Side-chain substitutions in a minibinder against a Roadblock/lc7 family protein

The target was a Roadblock/lc7 family protein from Marinobacter lipolyticus.

Target sequence: MTDTAMAMGSALVAECTESLDTMLAETNGMIMGMIATSDGFVVASVTAPGRNVDPNRIAAMASSGHALGETVANELAHGKCNNVIIDTDQLSIVFLSVPDTDDSPLILGVAATKSVSLGTVLYGAKHCTKRISETVNTTV

Starting binder sequence: SKLKKRLKAFLKALLENFKDDDVITIKLDKSNVKDKKDLKKLQKALKKLAKDFLKEFNKDSDVNGIIVKISS

Structure prediction before any mutation:
Amino acid sequence: MTDTAMAMGSALVAECTESLDTMLAETNGMIMGMIATSDGFVVASVTAPGRNVDPNRIAAMASSGHALGETVANELAHGKCNNVIIDTDQLSIVFLSVPDTDDSPLILGVAATKSVSLGTVLYGAKHCTKRISETVNTTV
Amino acid sequence: SKLKKRLKAFLKALLENFKDDDVITIKLDKSNVKDKKDLKKLQKALKKLAKDFLKEFNKDSDVNGIIVKISS
Repeated sequence: MTDTAMAMGSALVAECTESLDTMLAETNGMIMGMIATSDGFVVASVTAPGRNVDPNRIAAMASSGHALGETVANELAHGKCNNVIIDTDQLSIVFLSVPDTDDSPLILGVAATKSVSLGTVLYGAKHCTKRISETVNTTV
Repeated sequence: SKLKKRLKAFLKALLENFKDDDVITIKLDKSNVKDKKDLKKLQKALKKLAKDFLKEFNKDSDVNGIIVKISS
């Protein structure tokens, strides 16, 4: 790894962290957000105060959920999987692909309480993925 | 199959995180579905695979059901 590649990686982490912070501040009821690679490596994560969520375990779900979604899309021979939603008793978890990152796919993962509507979560998450996509593609 | 392998990996990761839930619903939101018969067939296959997975791996969790849906 070169010094330039490490510097660009640090900038990516900082920009992803800022975008995640903004998303959580703008969307009441989100308890965490994280960006992971499709291979399951955490790039950045932010957790709401008083919450304890292990981002590496969320990243594993993000990576495998992304792979499942791609396989489902391929089985239907057309289109793409826009998002993966996990609905549990306490939480909704959403995974969205960051657009225009096919060379190095990035996945946004968001956990939210059931007090916030799924539509509100998806709106905030989609806005965040567009912000990150613009950042990644501007620096290249 | 590739579908079975990918679903099992996802469900394994999911159950490591949600051991105390009763029923977990998974929604795969897919755009541009041209043939709803193919979608329903695939959805039935996913539901069967998830049920079979729970039968094999439920000793460490309280999860009694996994619902898998494909929506557009």

All structures and binding effects described here were computed, and none was measured.

The first mutant put isoleucine in place of binder Thr25, whose backbone paired with that of target Asp87. There was reason to expect far weaker binding than with the starting design, which remained the reference. No reliable binding mode emerged, and the original backbone contact did not explain why.

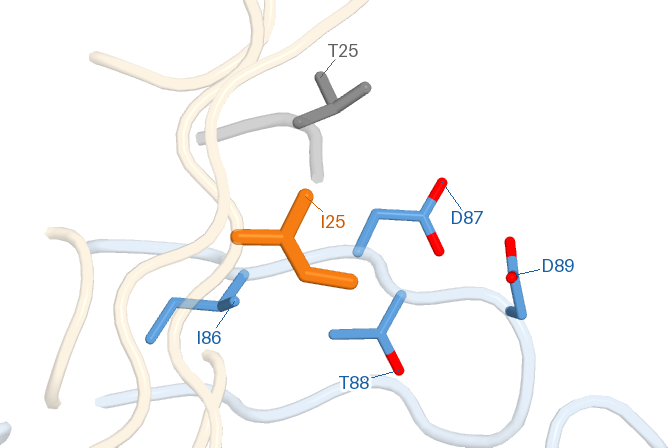
Isoleucine in place of Thr25, overlaid on the reference near target Asp87, with the old side chain gray, the new one orange and target residues blue. The close-ups each come from a single predicted structure, whose polar contacts are dashed; the description keeps to bonds found in a majority of the models.

Alanine was tried in place of Asp21, a loop residue that hydrogen-bonded to the backbone of target Asp89 but lay near its negative charge. The mutant was predicted to outperform the reference and replaced it. Ala21 rested against target Thr88, and relief of charge repulsion probably outweighed the lost hydrogen bond.

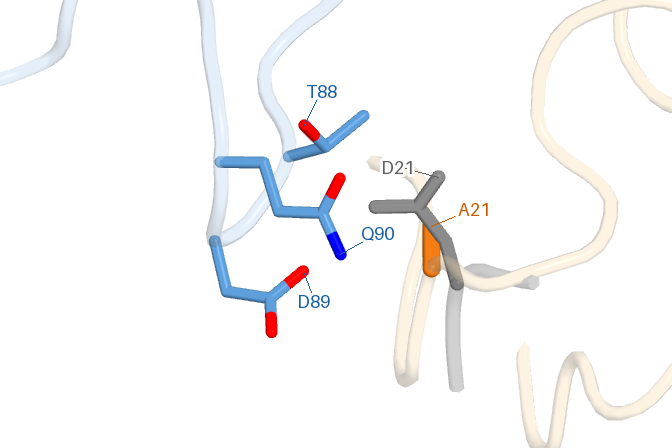
Alanine in place of Asp21, near target Thr88 and Asp89.

Next came tryptophan in place of Leu3, alanine in place of Arg6 and methionine in place of Asp22. In the first helix, Leu3 had touched target Thr71, while Arg6 had hydrogen-bonded to it and touched Ala67; Asp22 had grazed target Asp89. Modelled in complex, the mutant seemed no different in strength and was set aside. In a shifted pose, Trp3 reached target Glu75, Ala6 met Leu68 and Met22 met Ile86, perhaps offsetting lost contacts.

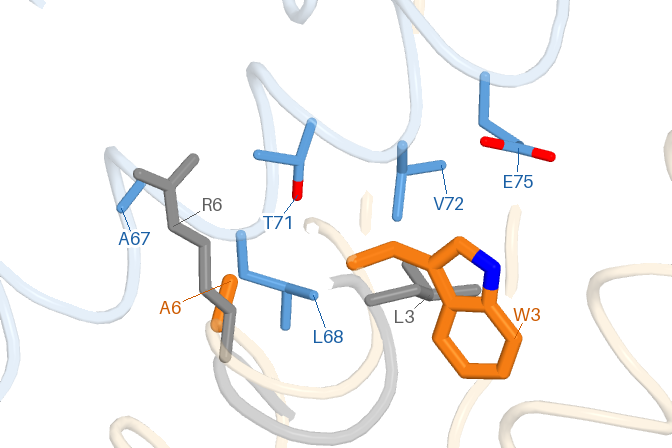
Alanine in place of Arg6 and tryptophan in place of Leu3, near target Leu68, Thr71 and Glu75.

Isoleucine was introduced in place of both Thr25, the backbone partner of target Asp87, and Leu28, which lay against target Val72, Cys81 and Val84. With these substitutions, predicted binding appeared enhanced, and the mutant became the reference. Ile25 kept the pairing, while Ile28 exchanged target Cys81 for Leu68. Isoleucine generally suits strands, and since Ile25 alone had fared badly, Ile28 probably helped, though it was not tested singly.

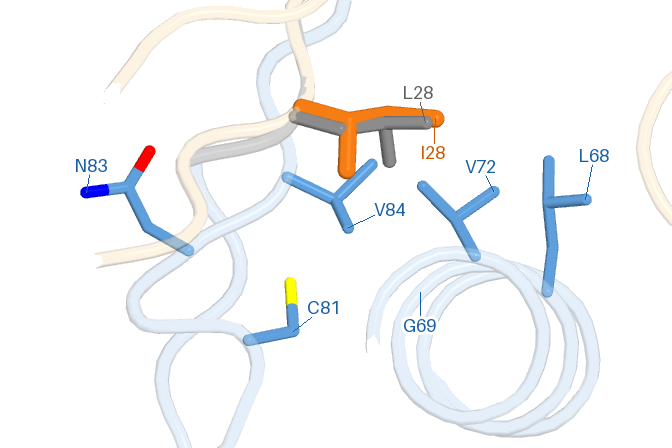
Isoleucine in place of Leu28, near target Leu68, Val72 and Val84.

The next mutant had methionine in place of Ile26, glutamine in place of Lys30 and leucine in place of Asp38. Lys30 had touched target Ala73 and Leu76 and hydrogen-bonded to the His78 backbone; Ile26 had only brushed target Val84 and Ile85, and Asp38 target Leu76. Binding was expected to be much weaker, so the reference stood. Without a dependable model of the complex, no single cause could be identified.

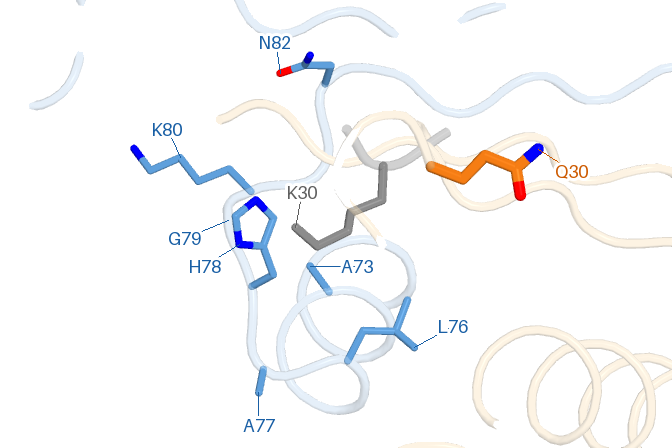
Glutamine in place of Lys30, near target Ala73, Leu76 and His78.

Leucine went in place of Phe18, threonine in place of Ile25 and serine in place of Asp29. Phe18 had contacted target Met61, Ile86, Thr88, Leu91 and Ile93, Ile25 had paired with target Asp87, and Asp29 with target Asn82 and Asn83. This mutant outperformed the reference in the predictions and succeeded it. Thr25 and Ser29 preserved the pairings, Ser29 also keeping a hydrogen bond to target Asn82, while Leu18 touched only target Met61. These contacts did not explain the gain.

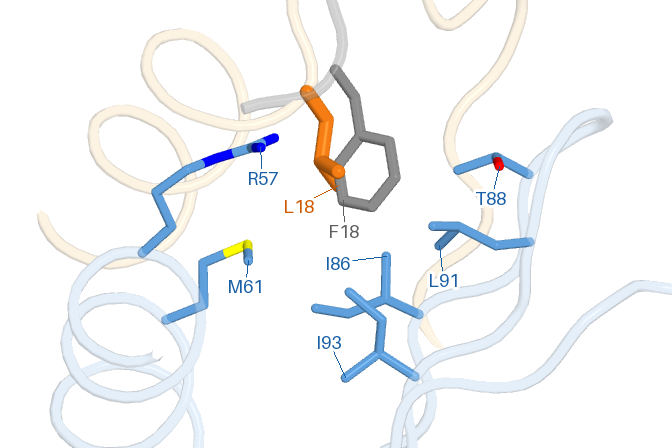
Leucine in place of Phe18, near target Met61, Ile86 and Thr88.

Another mutant combined leucine in place of Ala13, isoleucine in place of Thr25 and glycine in place of Ser29. The old residues had engaged target Met61, Asp87, and Asn82 and Asn83, respectively. The modelled mutant was seemingly a far weaker binder and was dropped. Leu13 added target Ala60, but Ile25 now paired with target Ile85 and Gly29 with Lys80. The binder strand had slipped by two residues, a plausible cause of the decline.

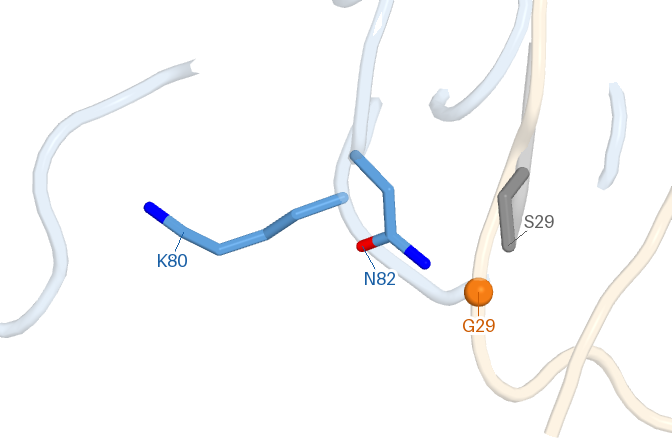
Glycine in place of Ser29, with the binders overlaid near target Lys80 and Asn82.

Tyrosine was put in place of Phe10 and Ile70, with phenylalanine in place of Ile26. Phe10 had nestled among target Met61, Ser64, Gly65, Leu68, Val84 and Ile86; Ile70 had touched target Val72, and Ile26 had skimmed Ile85. Computed binding appeared greatly diminished, and the reference was kept. The binder docked differently, with Tyr10 at target Ser117, Leu118 and Gly119, Phe26 at Val72, and Tyr70 at Ala73 and Ala77. The largely nonpolar pocket may have disfavored a hydroxyl, although either other substitution could have contributed.

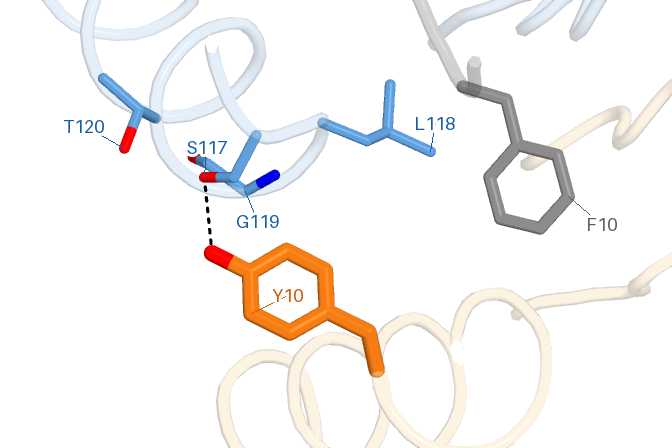
Tyrosine in place of Phe10, with the binders overlaid near target Ser117, Leu118 and Gly119.

Leucine in place of Ala13, which touched target Met61, was then tried alone. There was reason to expect neither stronger nor weaker binding, and Ala13 stayed. Leu13 also reached target Ala60, but binder Phe10 and Leu18 lost contact with Met61, suggesting that packing was merely redistributed.

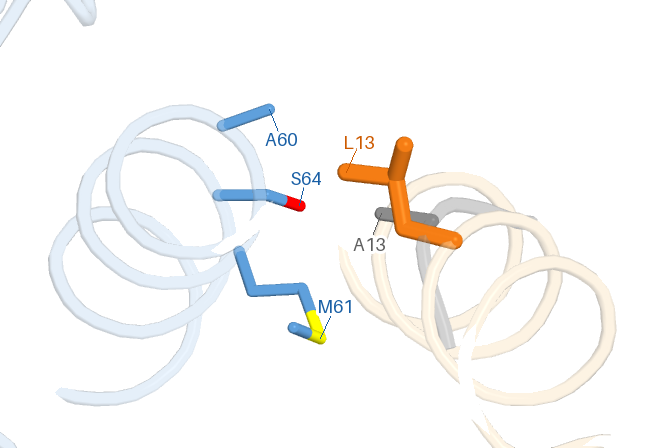
Leucine in place of Ala13, near target Ala60 and Met61.

Isoleucine in place of Thr25 was joined by leucine in place of Lys30. Thr25 had paired with target Asp87, while Lys30 had touched target Ala73, Ala77 and Gly79 and bonded to the His78 backbone. The mutant was predicted to perform like the reference and was not adopted. The pairing held, and Leu30 settled against target Val72, Ala73 and Cys81 with a backbone bond to Asn82, apparently an even trade.

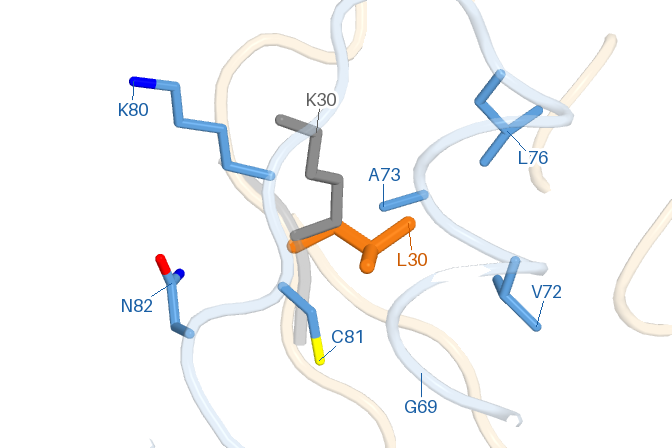
Leucine in place of Lys30, near target Val72, Ala73 and Cys81.

The following mutant carried isoleucine in place of Thr25 and glycine in place of Ser29, the strand partners of target Asp87 and of Asn82 and Asn83. In the model it seemed a much weaker binder and was discarded. Ile25 again slid to target Ile85 and Gly29 to Lys80, so the earlier slippage had not required Leu13.

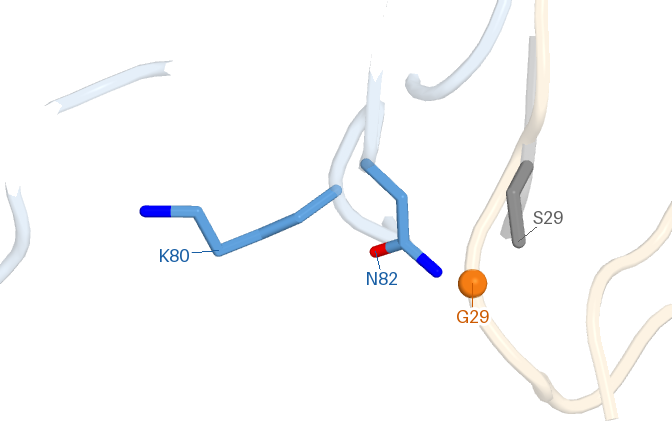
Glycine in place of Ser29, with the binders superimposed beside target Lys80 and Asn82.

Tryptophan was tested in place of Asp20, glycine in place of Asp22 and phenylalanine in place of Ile28. The Asp20 backbone had bonded to target Gln90, Asp22 had grazed target Asp89, and Ile28 had rested on target Leu68 and Val72. Predicted binding appeared sharply diminished, leaving the reference unchanged. Neither new loop residue held a stable contact. Phe28 added target Gly69 and Val84, but binder Phe10 lost Val84 and Ser29 loosened from Asn82, hinting at crowding alongside the loop's losses.

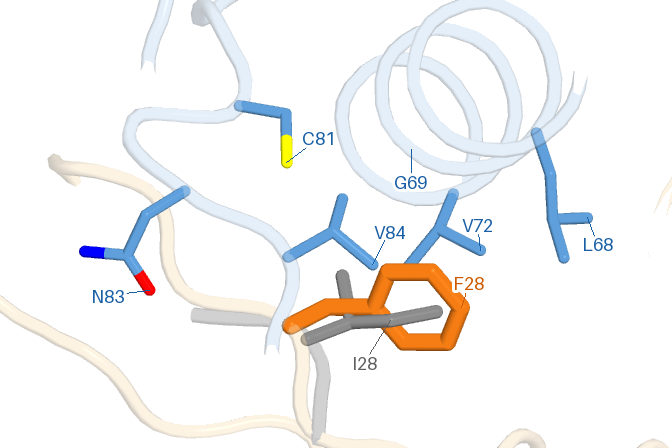
Phenylalanine in place of Ile28, near target Leu68, Gly69, Val72 and Val84.

Lysine in place of Asp20 was combined with isoleucine in place of Thr25, positions whose backbones had bonded to target Gln90 and Asp87. Far weaker binding was expected, and the mutant was not kept. Lys20 scarcely reached target Thr88, and Ile25 moved to Ile85. Slippage without Gly29 suggested that Ile25 made the strand's alignment sensitive to other substitutions.

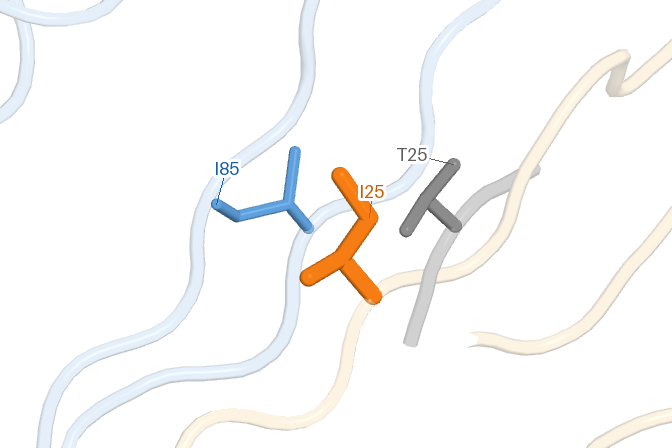
Isoleucine in place of Thr25, with the binders overlaid near target Ile85.

Then came lysine in place of Arg6, aspartate in place of Phe10 and phenylalanine in place of Leu39. Arg6 had engaged target Ala67, Leu68 and Thr71, Phe10 had filled the pocket between target Met61 and Leu68, and Leu39 had brushed target Leu76. The mutant was predicted to underperform badly, so the reference remained. The pose shifted, with Asp10 leaving the pocket for target Ala67, Leu68 and Thr71, Lys6 touching only Thr71, and Phe39 meeting Leu76. The cost of burying a charge was a likely contributor.

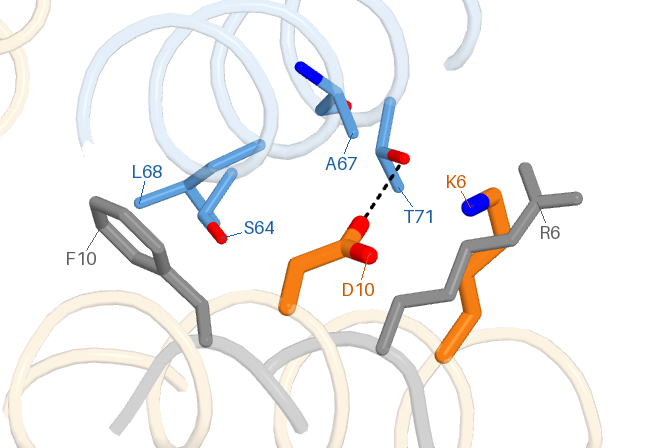
Aspartate in place of Phe10 and lysine in place of Arg6, overlaid near target Ala67, Leu68 and Thr71.

Valine in place of Leu3 accompanied glycine in place of Ser29 and leucine in place of Lys30. The originals had contacted target Thr71, Asn82 and Asn83, and the stretch from Ala73 to Gly79, respectively. The modelled mutant was seemingly no different as a binder and was passed over. Val3 added target Glu75, and Leu30 touched Ala73 and Cys81. Gly29 kept both backbone partners, so with Thr25 present the serine side chain seemed dispensable.

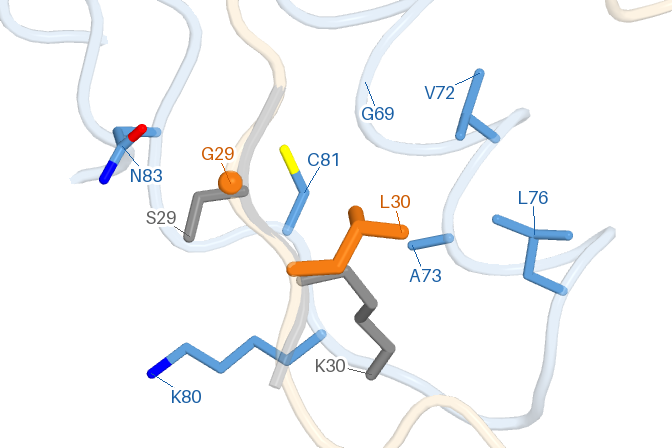
Leucine in place of Lys30 and glycine in place of Ser29, near target Ala73, Cys81 and Asn83.

Valine in place of Leu3, beside target Thr71, and leucine in place of Lys30, bonded to target His78, were also tried with Ser29 retained. Computed binding appeared unaffected, and the reference stayed. Val3 added target Val72 and Glu75, and Leu30 lay against Val72, Ala73 and Cys81. This packing perhaps balanced the lost hydrogen bonds to target His78 and, from binder Arg6, to Thr71.

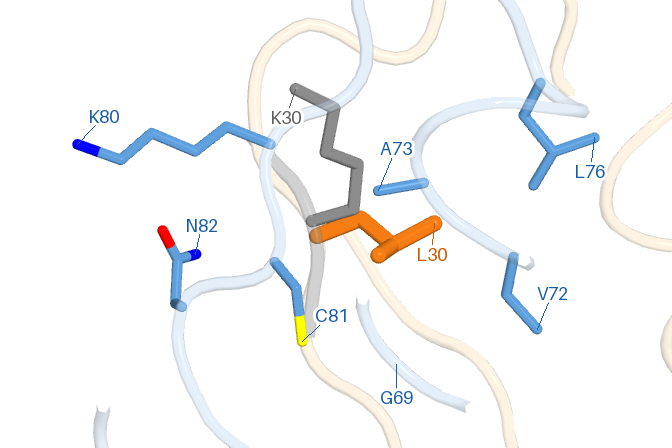
Leucine in place of Lys30, beside target Val72, Ala73 and Cys81.

A further mutant had tryptophan in place of Ala13, histidine in place of Ile28 and leucine in place of Val33. The old side chains had touched target Met61, Leu68 and Val72, and Leu76, respectively. There was reason to expect much weaker binding, and it was rejected. No trustworthy complex emerged. Polar histidine on a hydrophobic patch was one possible cause, and the bulk of tryptophan another.

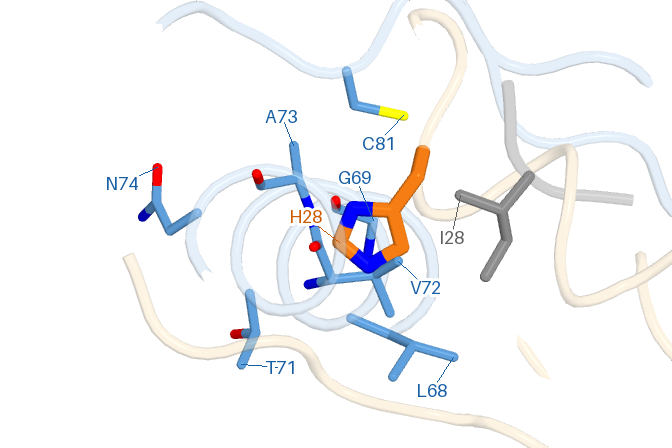
Histidine in place of Ile28, overlaid on the reference near target Leu68 and Val72.

Valine in place of Leu3, which touched target Thr71, was assessed alone. It was predicted to perform like the reference, so Leu3 was kept. Val3 contacted target Thr71 and Glu75, suggesting a tolerant position at the interface's edge.

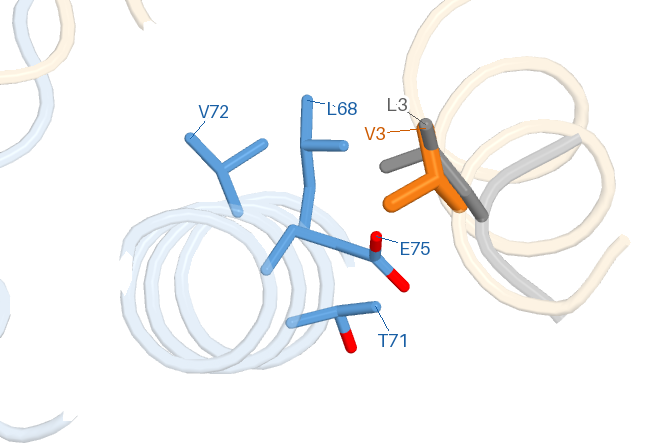
Valine in place of Leu3, near target Thr71 and Glu75.

The best design carried Leu18, Ala21, Ile28 and Ser29, with Thr25 restored, and was predicted to bind far better than the starting binder, through a confidently modelled interface.

Final binder sequence: SKLKKRLKAFLKALLENLKDADVITIKISKSNVKDKKDLKKLQKALKKLAKDFLKEFNKDSDVNGIIVKISS

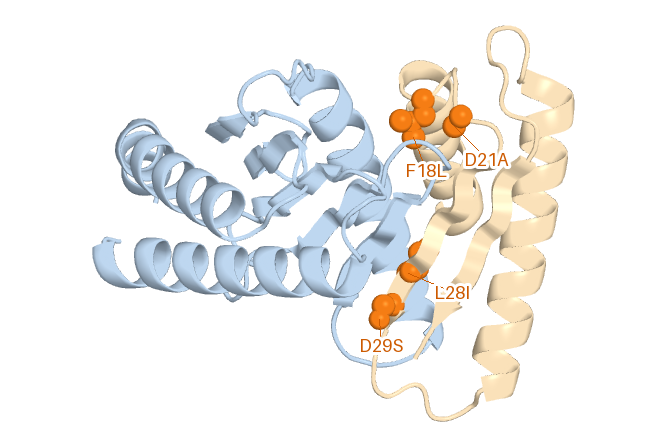
The final complex, with the target pale blue, the binder pale orange and side chains that differ from the start as orange spheres.

The predictions favored a binder that pairs a strand with target Asn82 through Asp87 and covers the adjacent hydrophobic surface with a helix. They favored phenylalanine at binder position 10, in the pocket lined by target Met61, Leu68, Val84 and Ile86, and isoleucine at 28, against target Leu68 and Val72. Small, uncharged alanine suited position 21, near target Asp89. Threonine was the safer residue at 25, and serine at 29 and leucine at 18 were favored as part of a combination. Positions 3, 13 and 30 accepted aliphatic substitutions without predicted gain.

The predictions argued against an acidic residue at 21 and against pairing Ile25 with Gly29 or Lys20. Less certainly, because other substitutions accompanied them, they disfavored polar or charged groups at 10, rings at 28 and replacement of Asp20.